# An antibody Fv against the ribonuclease P protein

The surface covered by this antibody belonged to the ribonuclease P protein component of Microbacteriaceae. It comprised two neighbouring helices, the loop leaving the first of them, and a stretch near the C terminus. Every structure and outcome here was computed, with no experimental affinity measurement behind it.

The target sequence: MLTRANRIIAGSDYRRVSRRGRRTAGKFAVVSVVSPSTAGVPRFGFIITRKIGGAVVRNRVRRRMKAIARSLVDQGMPARDVVVRALPAAVSADWASLHHEIEAAAMGSMK

The starting Fv: VH: EVQLVQSGAEVKKPGASVKVSCKASGYTFTDYSISWVRQAPGQRLEWMGYINLIYDIEKYNEKFTGRVTITRDTSASTAYMELSSLRSEDTAVYYCARRPFSYSSSSSYSLEYWGQGTLVTVSS VL: DIQMTQSPSSLSASVGDRVTITCRASQDIFKFLNWYQQKPGKAPKLLLYYASNLESGVPSRFSGSGSGTDYTLTISSLQPEDFATYFCQQLLSAPFTFGGGTKVEIK

Heavy and light chain residues carry the prefixes H: and L:, numbered sequentially along each chain, and unprefixed residues are the target's. Each round was compared with the reference, the best design up to that point.

## The loop around Gly76

Round 1 changed H:Asn52 to Tyr in CDR-H2, where the asparagine hydrogen bonded to the backbone of Gly76. The variant came out far behind in the prediction. It could not be placed reliably on the target, perhaps because a bulky ring could not replace a short amide so close to the backbone.

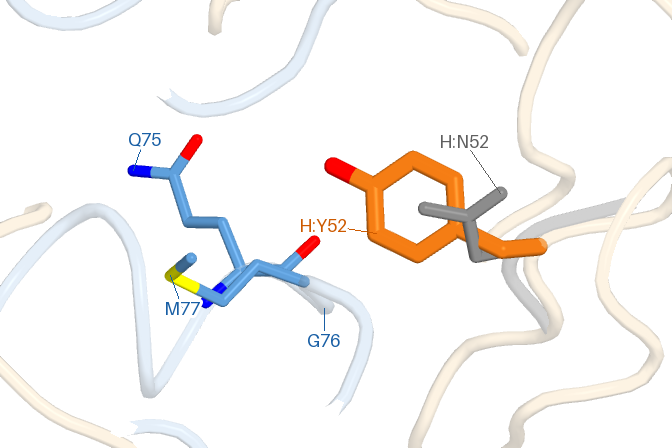
H:Asn52 to Tyr, laid onto the earlier pose near Gln75, Gly76 and Met77, with the old side chain gray, the new one orange and target residues blue. The close-ups each come from a single predicted structure, whose polar contacts are dashed; the text follows the consensus of the predictions, so the two can differ.

In round 2 came H:Ile57 to Phe, at a CDR-H2 position resting against Gly76, Met77 and Pro78. This was predicted to be severely damaging. Again no dependable pose emerged, suggesting too little room for an aromatic ring.

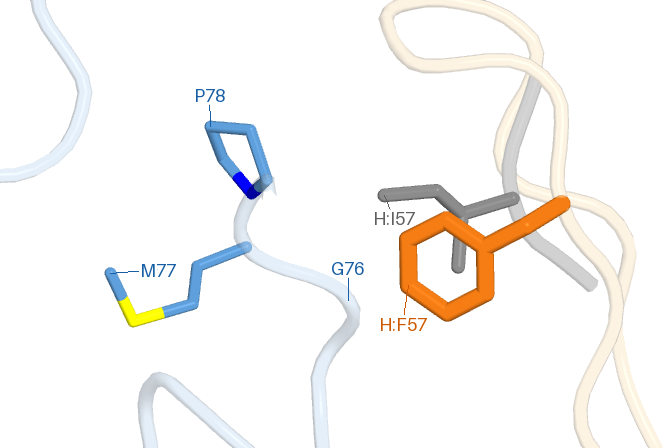
H:Ile57 to Phe beside Gly76, Met77 and Pro78.

## The helical face from Arg63 to His99

L:Asp28, in CDR-L1, formed a salt bridge with Arg63, and round 3 changed L:Asp28 to Glu. The score was essentially level, so the reference stayed. Glutamate kept the bridge, which apparently accommodated either length of acid.

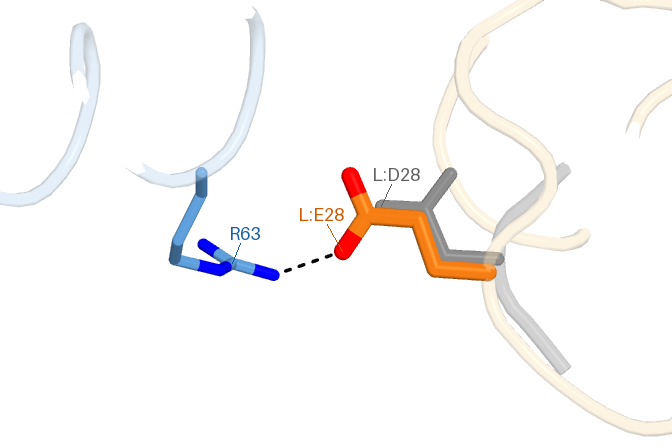
L:Asp28 to Glu with Arg63.

Round 4 changed L:Phe30 to Leu, removing a ring that lay against Arg63, Ala67 and Trp95. By the model, this design was less likely to bind. Leucine kept Ala67 and Trp95, adding a hydrogen bond from its own backbone to the latter, but lost Arg63. Nearby, L:Phe32 let go of Ala67 and Ile68. New heavy chain hydrogen bonds did not compensate, and the broader ring probably seated the loop better.

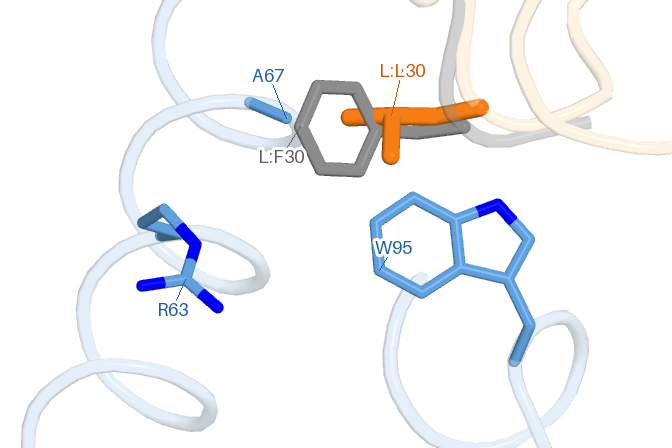
L:Phe30 to Leu among Arg63, Ala67 and Trp95.

Round 5 paired H:Ile57 to Val, on the Gly76 loop, with L:Tyr50 to Phe, where CDR-L2 met Trp95, Ala96 and His99. The pair was predicted to be tolerated, without gain, and was not kept. Valine touched only Gly76 and phenylalanine only Trp95. Hydrogen bonds gained elsewhere, including one from H:Tyr109 to His99, may have offset the losses.

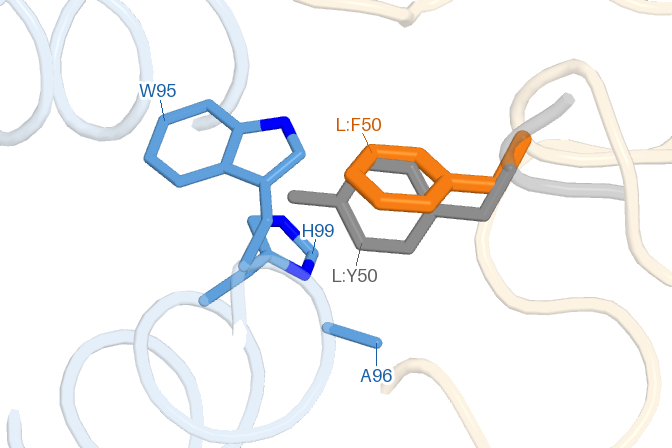
L:Tyr50 to Phe with Trp95, Ala96 and His99.

## Around Ser71 and Gln75

The substitution in round 6 was H:Ser33 to Gly, at a CDR-H1 residue that only grazed Gln75. The prediction hardly moved, and serine stayed. Glycine made no lasting contact and H:Tyr103 slipped off Met107, so neither contact seemed essential.

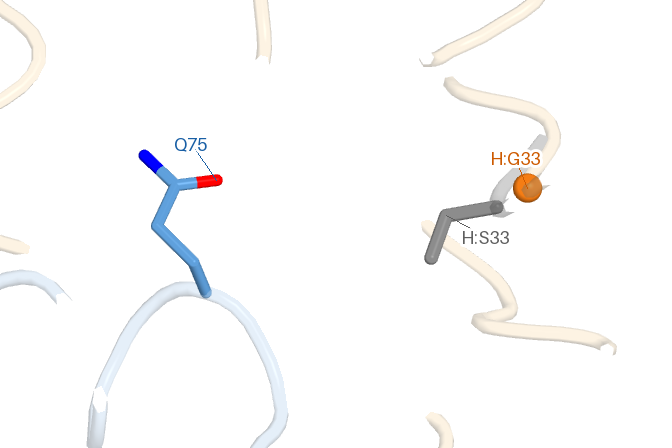
H:Ser33 to Gly near Gln75.

Round 7 combined H:Arg99 to Gly with L:Phe32 to Leu. The CDR-H3 arginine had hydrogen bonded to Gln75, while the CDR-L1 ring had touched Ala67, Ile68, Ser71, Trp95 and His99. The result was far inferior by the score. Glycine had no stable partner, leucine retained only Trp95, and the pose shifted, costing H:Tyr50 contacts with Asp74 and Gly76. Either loss could have loosened the fit, and the blame could not be divided.

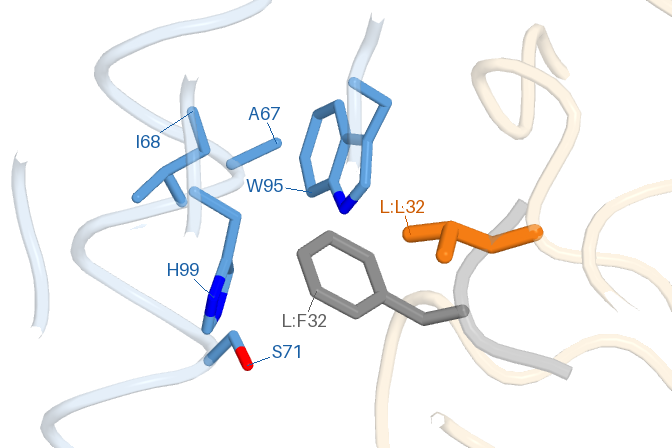
L:Phe32 to Leu amid Ala67, Ile68, Ser71, Trp95 and His99.

Round 8 changed H:Tyr50 to Ser in CDR-H2. The tyrosine had covered Asp74, Gln75 and Gly76 and hydrogen bonded to the backbones of Asp74 and Gly76. Serine came out ahead in the prediction, and this design became the reference. It merely brushed Gln75, while H:Lys59 now reached Gly76. The lost contacts did not explain the gain, although the large ring may have crowded the target loop.

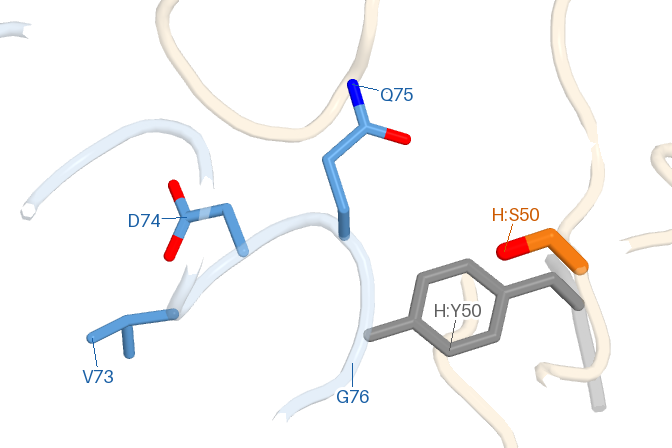
H:Tyr50 to Ser beside Val73, Asp74, Gln75 and Gly76.

In CDR-L3, round 9 changed L:Leu92 to Val, where leucine leaned on Ala67 and Arg70. The model found binding about equally likely, and leucine was retained. Valine kept Ala67 and made a backbone-to-backbone hydrogen bond with Ser71, but it lost Arg70, and L:Ser93 lost its bond to Asp74. It looked like an even trade.

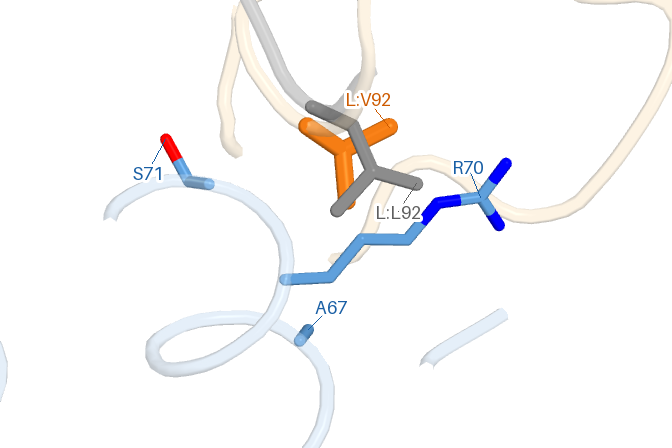
L:Leu92 to Val with Ala67, Arg70 and Ser71.

## The edge at Pro78 and Met107

Round 10 changed H:Tyr55 to Met. This CDR-H2 tyrosine had packed against Pro78 and Met107 and hydrogen bonded to the Met107 backbone. The substitution was expected to hurt badly. Methionine held only Pro78, probably because it offered neither a flat ring nor a hydroxyl to link the two segments.

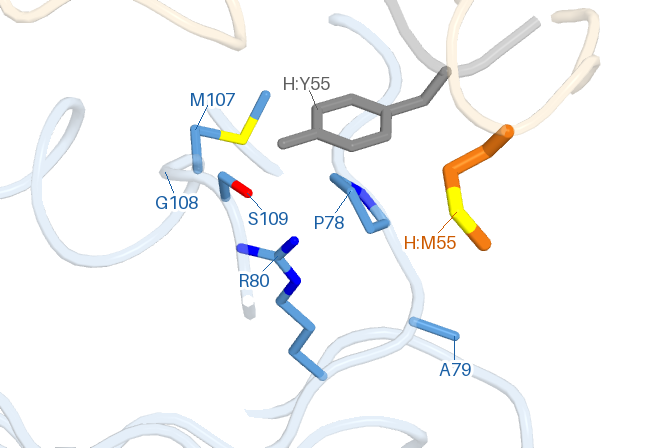
H:Tyr55 to Met near Pro78, Arg80, Met107 and Gly108.

Round 11 joined H:Tyr55 to Ala, at that same edge, with L:Phe30 to Gln, at the ring covering Arg63, Ala67 and Trp95. By the model, binding became far less likely. No trustworthy pose was found. Losing aromatic contacts at both ends of the site fitted the earlier single substitutions, though their shares here were unknown.

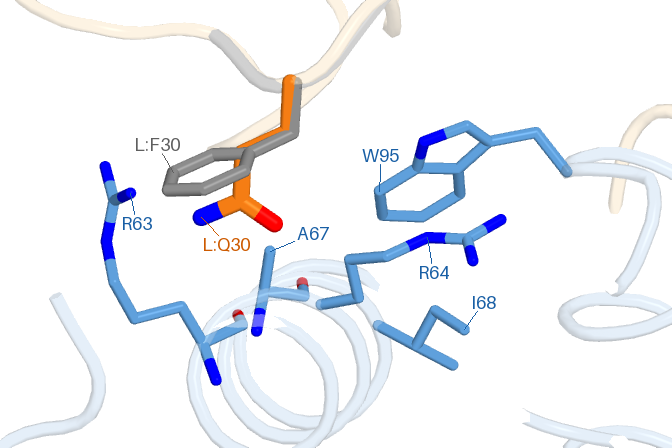
L:Phe30 to Gln, laid onto the earlier pose near Arg63, Arg64, Ala67 and Trp95.

## The helix bearing Trp95 and His99

Round 12 changed L:Lys31 to Phe in CDR-L1, where lysine made only glancing contact with Trp95 in the current reference. This was predicted to be advantageous and was carried forward. Phenylalanine packed against Trp95, presumably giving the indole a better nonpolar partner than a flexible, charged chain.

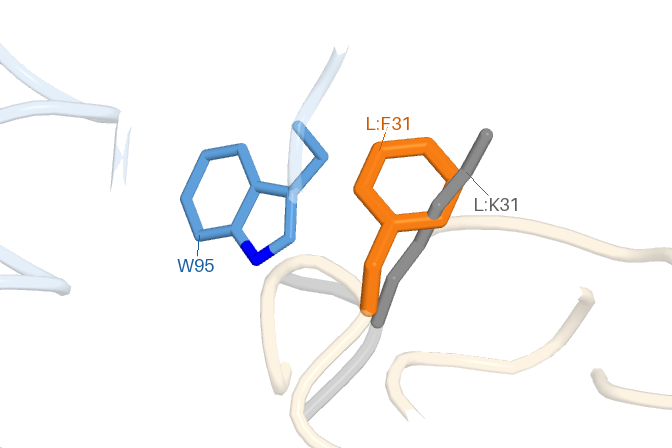
L:Lys31 to Phe beside Trp95.

Round 13 made two CDR-H3 substitutions, H:Phe101 to Leu and H:Tyr109 to Ile. The phenylalanine had skimmed Gln75 and Glu103, and the tyrosine had no consistent partner. The variant tied roughly with the reference by the score and was set aside. Leucine grazed Glu103, isoleucine grazed Gln75 and His99, and H:Arg99 gained packing against Gln75. Both positions appeared peripheral.

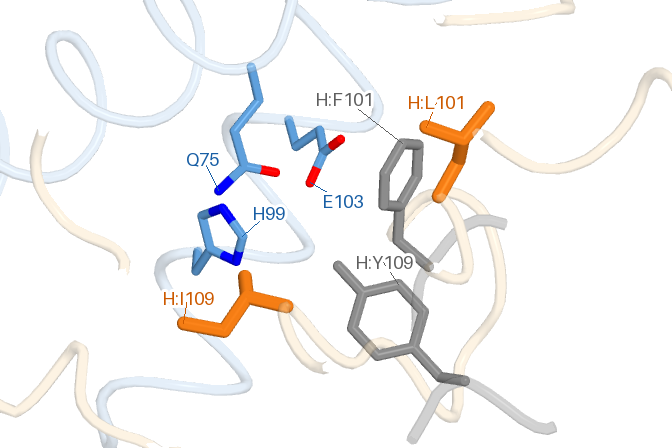
H:Phe101 to Leu and H:Tyr109 to Ile near Gln75, His99 and Glu103, with the old binder laid onto the new pose.

Round 14 coupled H:Ser104 to Phe with L:Phe32 to Tyr. The CDR-H3 serine had no regular target contact, whereas the light chain ring spanned Ala67, Ile68, Ser71, Trp95 and His99. The pair was superior by the score and formed the new reference. Tyrosine gave up Ala67 but kept the rest and hydrogen bonded to Ser71 and His99, while L:Leu91 lost its backbone bond to Ser71. H:Phe104 remained clear of the target. A hydroxyl linking the helices was a plausible explanation, but neither substitution was tested alone.

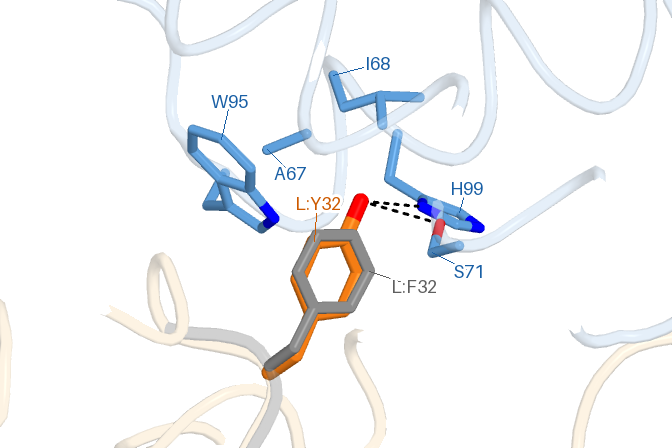
L:Phe32 to Tyr among Ala67, Ile68, Ser71, Trp95 and His99.

Round 15 changed L:Tyr32 to Val, at the residue now touching Ile68 and Trp95 and bonded to Ser71 and His99. Valine fell behind in the prediction and was dropped. It reached only Trp95, despite new contacts elsewhere, including H:Phe104 against His100. Like leucine before it, it seemed too small to span the helices.

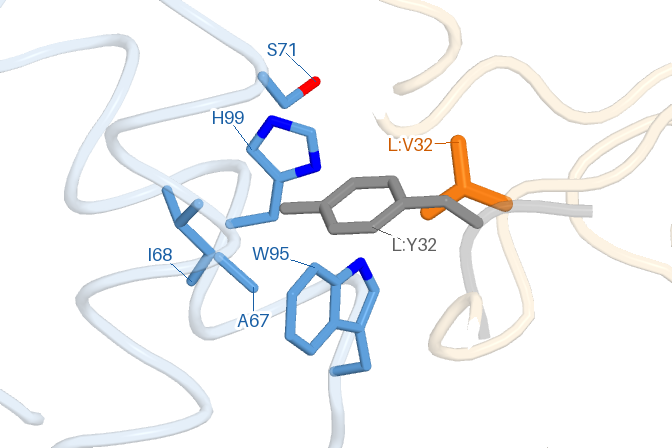
L:Tyr32 to Val with Ala67, Ile68, Ser71, Trp95 and His99.

## The whole interface

The best design came from round 14 and carried H:Tyr50 to Ser, H:Ser104 to Phe, L:Lys31 to Phe and L:Phe32 to Tyr. It came out far ahead of the start in the prediction, with a confidently modelled interface.

Its sequence: VH: EVQLVQSGAEVKKPGASVKVSCKASGYTFTDYSISWVRQAPGQRLEWMGSINLIYDIEKYNEKFTGRVTITRDTSASTAYMELSSLRSEDTAVYYCARRPFSYFSSSSYSLEYWGQGTLVTVSS VL: DIQMTQSPSSLSASVGDRVTITCRASQDIFFYLNWYQQKPGKAPKLLLYYASNLESGVPSRFSGSGSGTDYTLTISSLQPEDFATYFCQQLLSAPFTFGGGTKVEIK

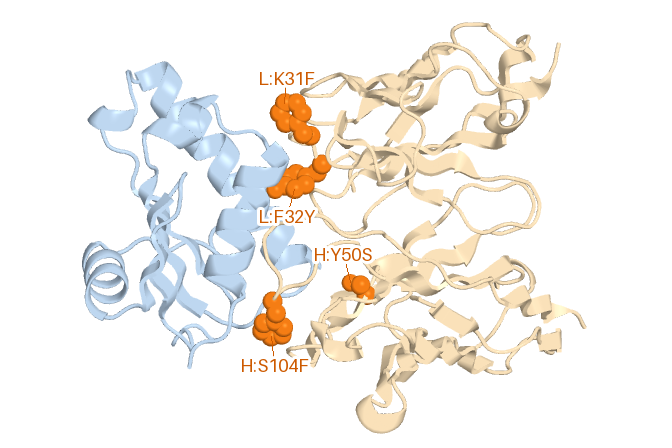
The whole final complex, with the target pale blue, the binder pale orange and side chains that differ from the start as orange spheres.

The predictions favored an aromatic cluster around Trp95: phenylalanine at L:30 and L:31, and a ring at L:32, where tyrosine also bonded to Ser71 and His99. At the opposite edge, they favored H:Tyr55, whose ring and hydroxyl engaged Pro78, Arg80 and the backbones of Met107 and Gly108.

Along the Gly76 loop, the model preferred modest side chains: serine at H:50, asparagine at H:52 and a branched aliphatic residue at H:57. H:Arg99 bonded to Gln75 and CDR-L3 held Asp74, though neither contact's contribution was isolated. L:28, L:92, H:33, H:101 and H:109 tolerated the changes tried. The things to avoid, by these predictions, were aromatic bulk against the Gly76 loop and the loss of the rings at L:30, L:32 and H:55.